Q: The target is a bacterial YdhG-like domain-containing protein: MTAKRAPNSATASKNITKRIQELGDWRGETLAWVRQVIHDADPEIQEEWKWMGTPVWSHDGGVCTGESYKQVVKLTFFRGASLQDPRKLFNSSLEGNTRRAIDIRAGEKLNEAAFKKLIRAAVAANSAATRASTSGGRSGRRSPT

The starting binder is an antibody Fv: VH: EVQLQQSGAELVRPGALVKLSCKASGFTIDRSAIHWVKQRPEQGLELIGWIFLEKGATIYDPKFQDKASITADTSSNTAYLQLSSLTSEDTAVYYCARQAFMFLDYWGQGTTLTVSS VL: DIKMTQSPSSMSASLGESVTITCKASRDIEKSVSWYQQKPWKSPKTLIYYGNYLDDGVPSRFSGSGSGQDYSLTISSLESDDTATYYCLQDRSALFTFGSGTKLELK

Computed backbone of the complex, before any changes:
């Protein structure tokens, strides 16, 4: 039996909507577009609202964030370094071993098809990591009690 | 390379005021939240508060609200922690730390403050 | 305020063993937890963020798990370099709080 937790995602979604409205400029429009494309790519995506008011999209783990700064909207992908990015959407945080980011400035547009592919790849990477960790070869280690 | 260089050890009397500094290199200080953390001798870590200039936010743990003042200056790329009305309870190591993403990724080396009569 | 109850306060273990350190949050923190290692006279160092993501350069023998209010750090195959104090930190609220710490000693 699956007892449902209180829907933290419903509260997170309301907060994200409110942030988009409160921004009131190109950043709000950009974040609204990003949010819609993410949901179009993965209808099962979950929304989270982290400290400092940061939207997070997740499916089997973190997919990306949507941070709003004075001059950029920044999308940080948790597993970005392991993703194929042939259209070079990643343009920030390029030095890390795991994370990558997309900085979007006023007047810039992401290629929608490429961005959807990136979202789906991130979800697939999360799902692959989940399978590897749950099937980790042998039975779980013994814990002393 | 990211570094946080903190000011040197301080020995001060009760009731005094002290201002500790945390100079950033390898990044601009306004683009990250900078946290201040207190650790009394042989005790755990305690958040004092943080400043994030680009978001216009400064937050304090309520127990430090009347003790601490956190500021930062982009021209010197330095964050500051001011502590007032010092008592022996303020004797501690004070760390600054940068928040990247969702964790504290770089820490300063710590500044030892000793409050002694 | 979100309180983090960390246990145990100290432990001893042998090389090659596995140990688990726990933190319980006073409310659901949605994996908003990071784990830090502090060696004597040193600044803390990040191990884990967002519940179970290893920071760059952290050995895979460190792992994080948990959800809701209950989180753990597991260190498998202990090495002498793992002698340290370990802290959890919640970042679900703007007012971050640390767990009280777990001192790990190798016997």
């Amino acid at each position: 039996m699956t007892a449902k937790r209180a829907p933290n995602s419903a509260t997170a979604s309301k907060n994200i909507t409110k942030r988009i409205q409160e921004l009131g400029d190109w950043r709000g429009e950009t974040l609204a577009w990003v949010r819609q494309v993410i949901h179009d790519a993965d209808p099962e995506i979950q929304e989270e609202w982290k400290w400092m008011g940061t939207p997070v999209w997740s499916h089997d783990g973190g997919v990306c964030t949507g941070e709003s700064y004075k001059q950029v909207v920044k999308l940080t992908f948790f597993r970005g370094a392991s993703l194929q990015d042939p259209r070079k959407l990643f343009n920030s945080s390029l030095e890390g071993n795991t994370r990558r980011a997309i900085d979007i400035r006023a007047g810039e547009k992401l290629n929608e098809a490429a961005f959807k592919k990136l979202i789906r790849a991130a979800v697939a990477a999360n799902s692959a990591a989940t399978r590897a960790s749950t099937s980790g070869g042998r039975s779980g280690r013994r814990s002393p009690t | 390379e990211v570094q946080l260089q903190q000011s040197g050890a301080e020995l001060v009397r009760p009731g005094a005021l002290v201002k500790l500094s945390c100079k950033a290199s390898g990044f601009t200080i306004d683009r990250s939240a900078i946290h201040w953390v207190k650790q009394r001798p042989e005790q755990g870590l305690e958040l004092i508060g943080w400043i994030f200039l680009e978001k216009g936010a400064t937050i304090y743990d309520p127990k430090f609200q009347d003790k601490a003042s956190i500021t930062a200056d982009t021209s010197s790329n330095t964050a500051y922690l001011q502590l007032s009305s010092l008592t022996s309870e303020d004797t501690a190591v004070y760390y600054c730390a940068r928040q990247a993403f969702m964790f504290l990724d770089y820490w300063g080396q710590g500044t030892t403050l000793t409050v002694s009569s | 305020d979100i309180k983090m109850t960390q246990s145990p306060s100290s432990m001893s273990a042998s090389l090659g063993e596995s140990v688990t350190i726990t933190c319980k949050a006073s409310r659901d923190i949605e994996k908003s937890v990071s784990w830090y290692q502090q060696k004597p006279w040193k600044s803390p160092k990040t191990l884990i963020y967002y519940g179970n993501y290893l920071d760059d350069g952290v050995p895979s023998r460190f792992s994080g798990s948990g959800s809701g209010q209950d989180y753990s750090l597991t260190i498998s195959s202990l090495e002498s370099d793992d002698t340290a104090t370990y802290y959890c930190l919640q970042d679900r609220s703007a007012l971050f709080t640390f767990g009280s710490g777990t001192k790990l000693e190798l016997k």

Where do they meet?

A: The antibody covers several strands and loops of the target, including hydrophobic Trp51, Met52, Tyr69 and Phe78 and positively charged Lys50, Lys70 and Arg99. All structures and outcomes here are computed, and none is measured. Binder residues are marked HC or LC for heavy or light chain, while unmarked residues are the target's. Numbering is sequential along each chain.

Q: What is the verdict on HC K55V together with HC F103Y?

A: Unfavourable; predicted binding drops sharply. Originally HC Lys55 rests against Met52 and Tyr69, and HC Phe103 against Arg99. The variant cannot be placed reliably on the target, so contacts cannot explain the loss, and neither change can be blamed alone. The starting sequence remains the working design.

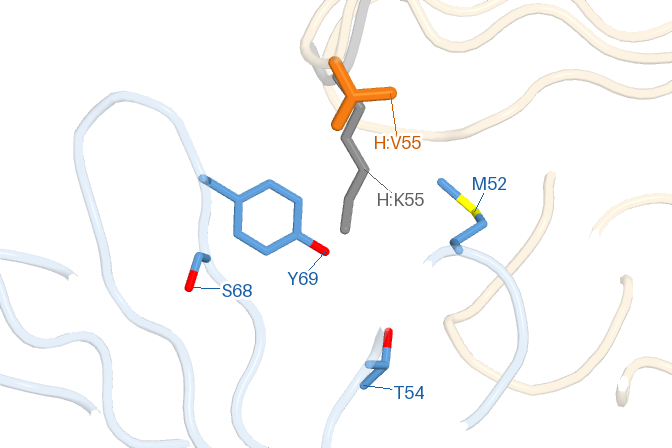
HC K55V, overlaid on the earlier design's pose, with the old side chain gray, the new one orange and target Met52, Thr54, Ser68 and Tyr69 blue. Each close-up shows one of several predicted models, with close polar atoms joined by dashes; the text counts only contacts that most of the models share.

Q: Would the antibody bind better or worse after HC R31D?

A: Better, by prediction. HC Arg31 in CDR-H1 has no stable contact, whereas the aspartate lies against Tyr69, and neighbouring HC Asp30 gains a salt bridge to Lys70. Replacing positive charge with negative probably suits that lysine. The change joins the working design.

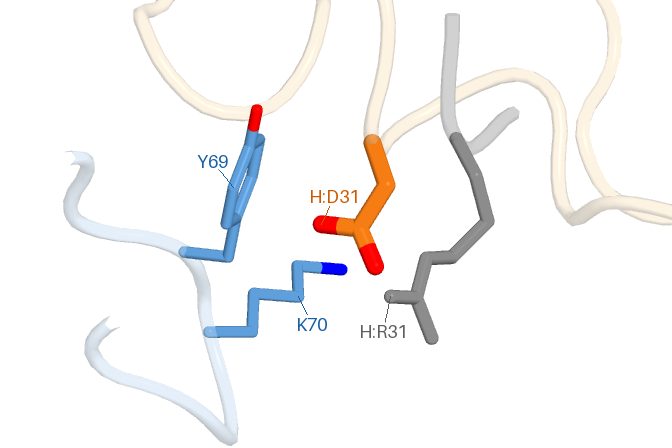
HC R31D with target Tyr69 and Lys70.

Q: Would HC Q99F hurt the binder's grip?

A: No, it is expected to improve it. This CDR-H3 glutamine touches Trp51, and the phenylalanine replacing it meets Met52. An aromatic ring plausibly suits this hydrophobic loop better than a polar amide. Backbone hydrogen bonds also appear from HC Phe101 to Glu67 and LC Gly57 to Asn97, though other hydrogen bonds to Lys50 and Arg99 are lost. The change is kept.

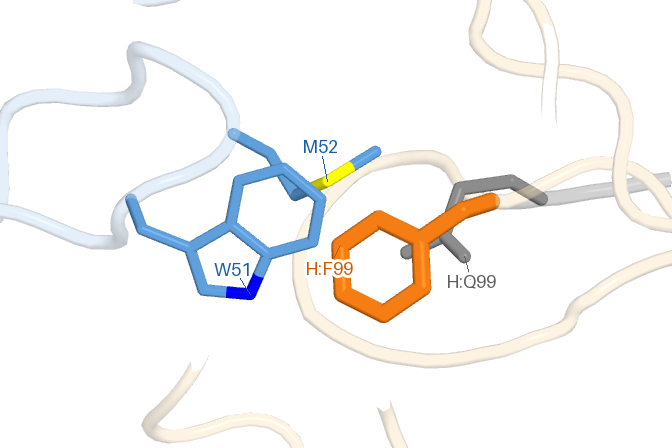
HC Q99F with target Trp51 and Met52.

Q: Is LC Y49D better, worse or the same as the working design?

A: Far worse in predicted binding. The framework tyrosine leans on Phe78. Aspartate trades that for a salt bridge to Arg99, and LC Tyr50 loses Phe78 too. The new charge pair apparently cannot repay the lost aromatic packing, so tyrosine is kept.

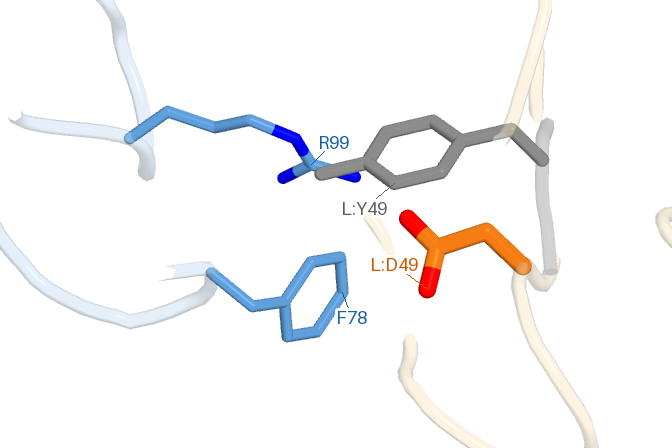
LC Y49D with target Phe78 and Arg99.

Q: And the verdict on LC Y49R?

A: Unfavourable; computed binding goes down. Arginine only grazes Phe78, Thr98 and Arg99. Target Arg99 gains a salt bridge to HC Asp105 but loses one to LC Asp55, along with its contact with HC Phe103. Since either charge does worse, the ring against Phe78 seems to be what matters. The tyrosine stays.

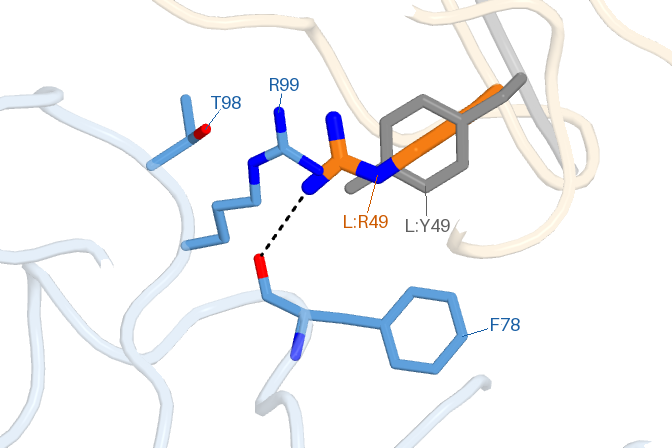
LC Y49R with target Phe78, Thr98 and Arg99.

Q: Would it bind better or worse after HC D31G?

A: Worse, according to the prediction. In the working design, HC Asp31 sits against Tyr69 and Lys70 and hydrogen-bonds to the Lys70 backbone. Glycine scarcely reaches Tyr69. Having no side chain probably costs those contacts and may loosen the loop, so aspartate stays.

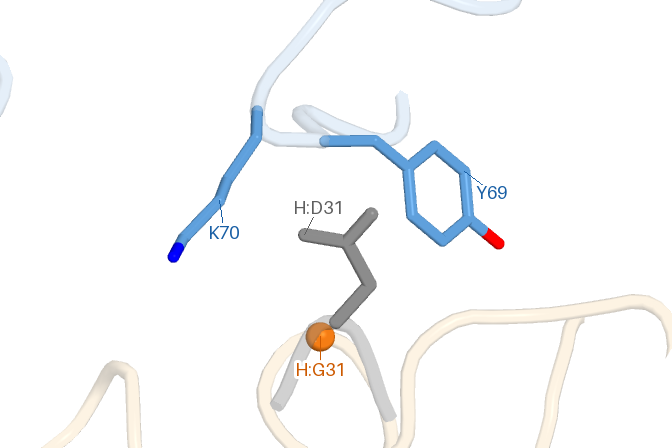
HC D31G with target Tyr69 and Lys70.

Q: Would LC Y53R hurt the grip?

A: Yes, it is predicted to weaken binding greatly. This CDR-L2 tyrosine touches Phe78 and hydrogen-bonds to the Gly62 backbone. Arginine still reaches Phe78, but loses the bond and brings its positive charge against Arg79. Both effects may contribute, as may the loss of LC Asp56's salt bridge to Arg99. The change is dropped.

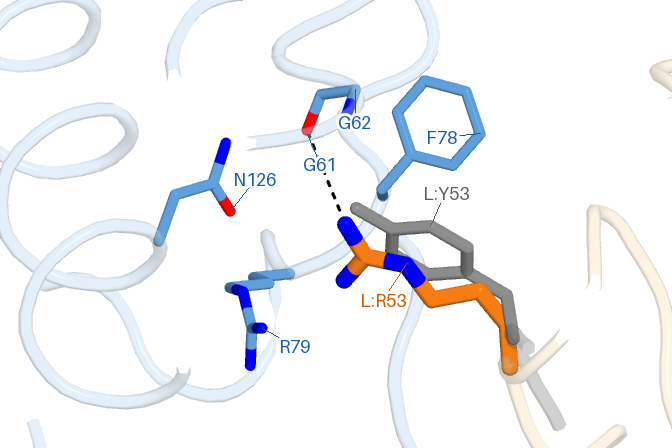
LC Y53R with target Gly61, Gly62, Phe78, Arg79 and Asn126.

Q: How does LC L54S compare with the working design?

A: About the same, as modelled. Leucine and serine alike only brush Thr98, so this CDR-L2 side chain seems to add little to the interface. The working design keeps leucine.

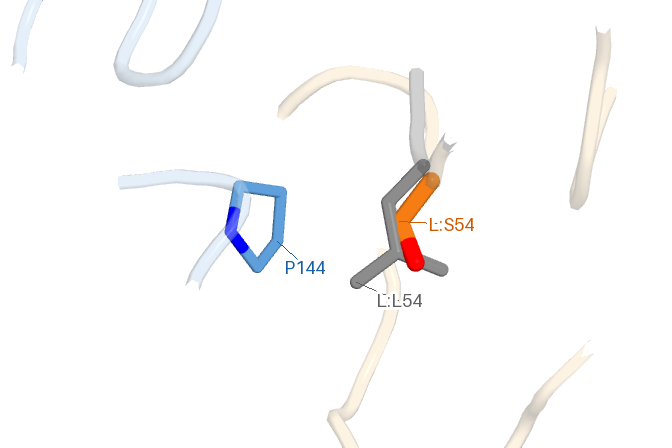
LC L54S with target Pro144.

Q: What verdict would you give HC D31E with LC E30D?

A: Neutral; predicted binding is flat. HC Glu31 reproduces the aspartate's contacts with Tyr69 and Lys70. In CDR-L1, LC Glu30 by now hardly meets Asn8, while aspartate hydrogen-bonds to it and makes a backbone hydrogen bond with Lys50, but sits near negatively charged Glu48. Those effects may offset each other. Neither change is carried forward.

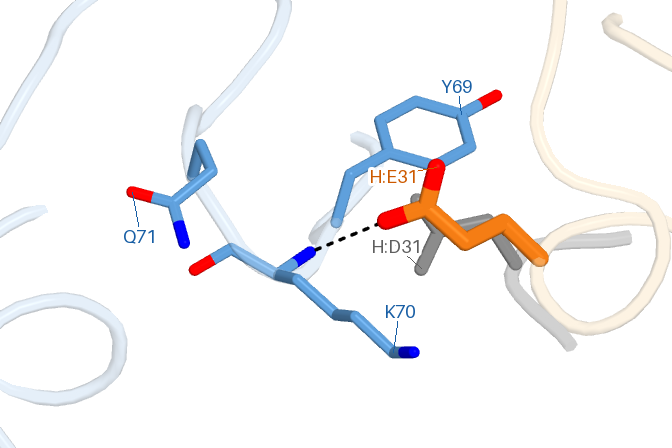
HC D31E with target Tyr69, Lys70 and Gln71.

Q: Would it bind better or worse with LC S32D and LC F96L?

A: Better, the prediction says. In CDR-L1, the hydrogen bond from LC Ser32 to Lys50 becomes a salt bridge with close packing. In CDR-L3, LC Leu96 touches Trp51 as the phenylalanine does, and LC Ala94 gains a backbone hydrogen bond to Trp51. The salt bridge is a plausible cause, although LC Arg92 now brings a like charge near Lys50, but this variant cannot separate the changes. Both enter the working design.

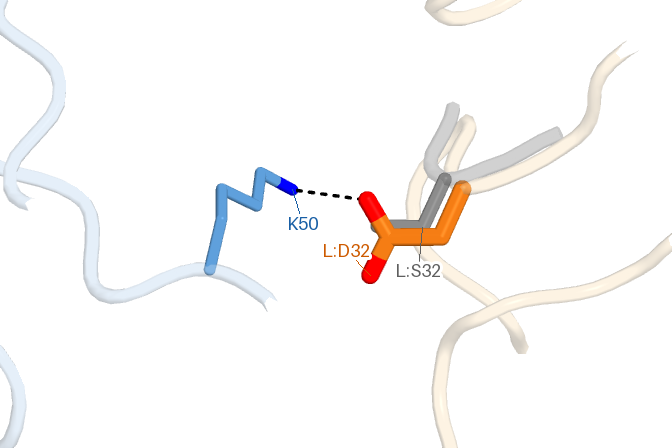
LC S32D with target Lys50.

Q: Would HC D31N with LC D55Y loosen the binder's hold?

A: Yes, modelled binding is much weaker. HC Asn31 keeps Tyr69 but lets go of Lys70. In CDR-L2, tyrosine replaces LC Asp55's salt bridge to Arg99 with a glancing contact. HC Phe101 also shifts away from Thr65 and Thr76. Each change removes an acid beside a basic target residue, so either or both could be responsible. Neither is kept.

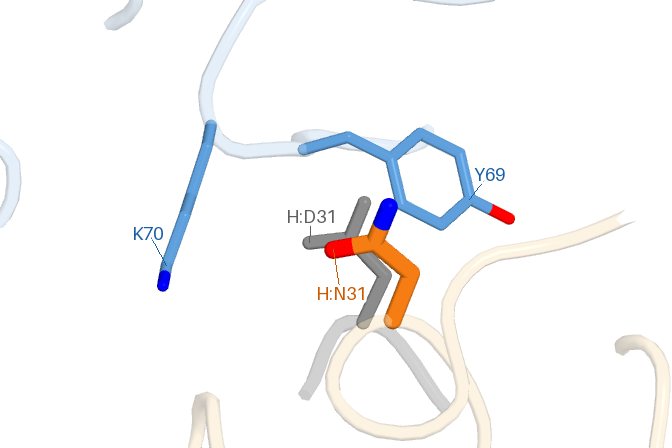
HC D31N with target Tyr69 and Lys70.

Q: Is HC F103T better, worse or the same as the working design?

A: Roughly the same in the prediction. The CDR-H3 phenylalanine lies against Arg99, while threonine makes no lasting contact. That packing appears dispensable, or its loss is perhaps offset by a new contact between HC Phe52 and Trp51. Phenylalanine stays.

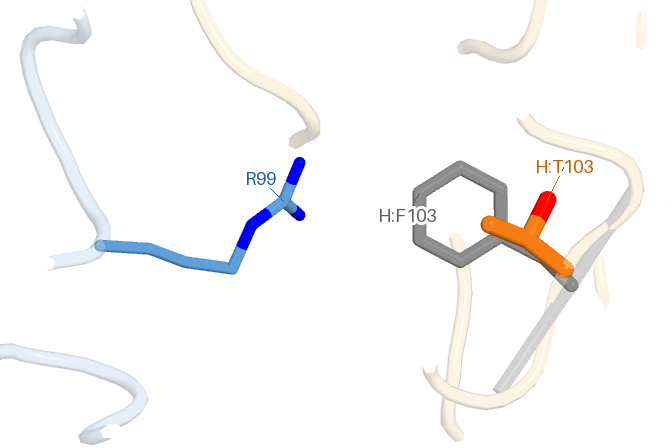
HC F103T with target Arg99.

Q: What is the verdict on LC Y53F?

A: Unfavourable; expected binding falls steeply. Phenylalanine keeps the contact with Phe78 and adds Arg79, but lacks the hydroxyl and loses the hydrogen bond to Gly62. HC Ala33, HC His35 and HC Phe99 also lose touch with Trp51. Arginine at this position forfeits the same bond, which suggests that the bond helps seat the antibody. Tyrosine is retained.

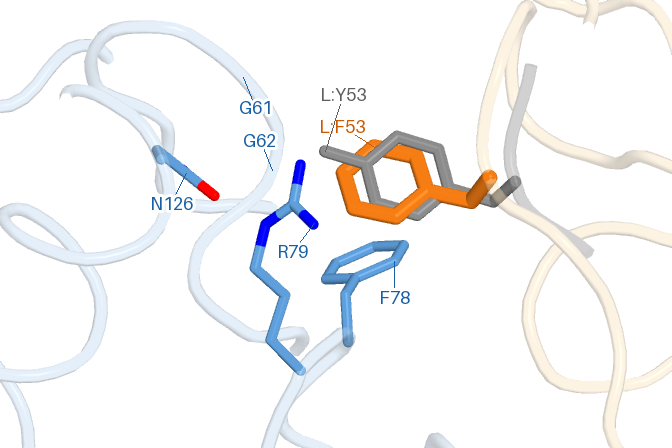
LC Y53F with target Gly61, Gly62, Phe78, Arg79 and Asn126.

Q: Would the antibody bind better or worse after LC A94L?

A: Neither; binding is predicted to be similar. This CDR-L3 position keeps its hydrogen bond to Trp51, which uses the backbone and so needs no particular side chain. Leucine adds contact with Met52 without evident benefit, and is not adopted.

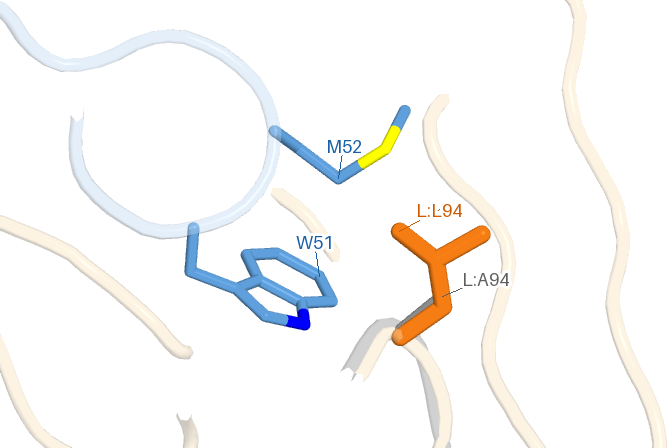
LC A94L with target Trp51 and Met52.

Q: Would HC A33P hurt the grip?

A: No, computed binding holds steady. Alanine and proline both fit against Trp51 from CDR-H1. Contacts around Lys50 rearrange, with LC Asp91 gaining a salt bridge and LC Asp32 losing its packing, apparently to no net effect. Alanine stays.

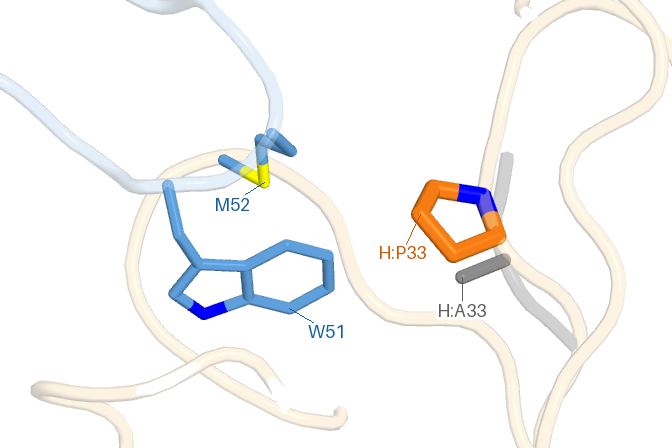
HC A33P with target Trp51 and Met52.

Q: Is LC D32I better, worse or the same as the working design?

A: Much worse, by prediction. Isoleucine still touches Lys50 but cannot form the aspartate's salt bridge, and LC Gly57 loses its backbone bond to Asn97. This single change suggests that contact alone is insufficient and that the lysine needs a polar, ideally acidic, partner. Aspartate stays.

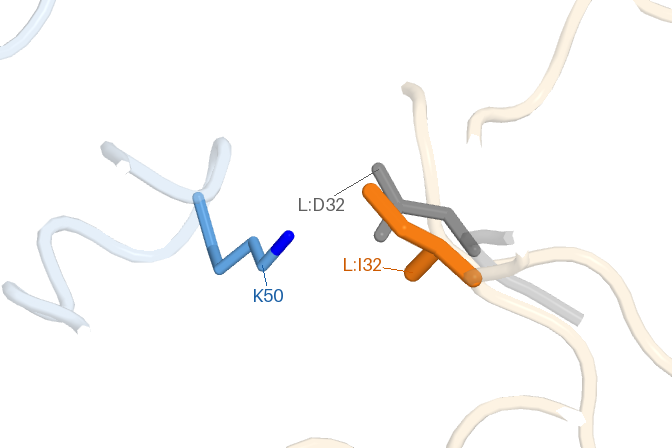
LC D32I with target Lys50.

Q: Which design comes out best overall?

A: The one carrying HC R31D, HC Q99F, LC S32D and LC F96L. It is predicted to bind far better than the start, and its interface is modelled with confidence.

Its sequence is: VH: EVQLQQSGAELVRPGALVKLSCKASGFTIDDSAIHWVKQRPEQGLELIGWIFLEKGATIYDPKFQDKASITADTSSNTAYLQLSSLTSEDTAVYYCARFAFMFLDYWGQGTTLTVSS VL: DIKMTQSPSSMSASLGESVTITCKASRDIEKDVSWYQQKPWKSPKTLIYYGNYLDDGVPSRFSGSGSGQDYSLTISSLESDDTATYYCLQDRSALLTFGSGTKLELK

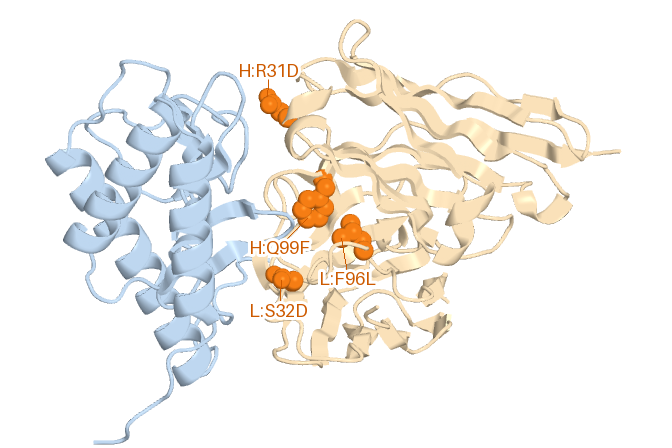
The final complex, with the target pale blue, the binder pale orange and side chains that differ from the start as orange spheres.

Q: What does this target want from a binder?

A: The predictions favour acidic side chains facing its basic ones: LC Asp32 at Lys50, HC Asp30 and HC Asp31 at Lys70, and LC Asp55 and LC Asp56 at Arg99. Single changes support LC Asp32 and HC Asp31 most directly, and glutamate appears tolerable in place of the latter.

They also favour hydrophobic cover for Trp51 and Met52, supplied by HC Trp50, HC Phe99 and LC Leu96, and aromatic rings around Phe78, from HC Phe101, LC Tyr49, LC Tyr50 and LC Tyr53. LC Tyr53 seems to need its hydroxyl as well, for the Gly62 backbone. HC positions 33 and 103 and LC positions 54 and 94 accept the substitutions tried, without gain.

The predictions argue against stripping acids from beside the target's lysines, placing positive charge next to Arg79, giving up the Gly62 hydrogen bond, or exchanging a ring on Phe78 for a charged side chain, even one that makes a salt bridge.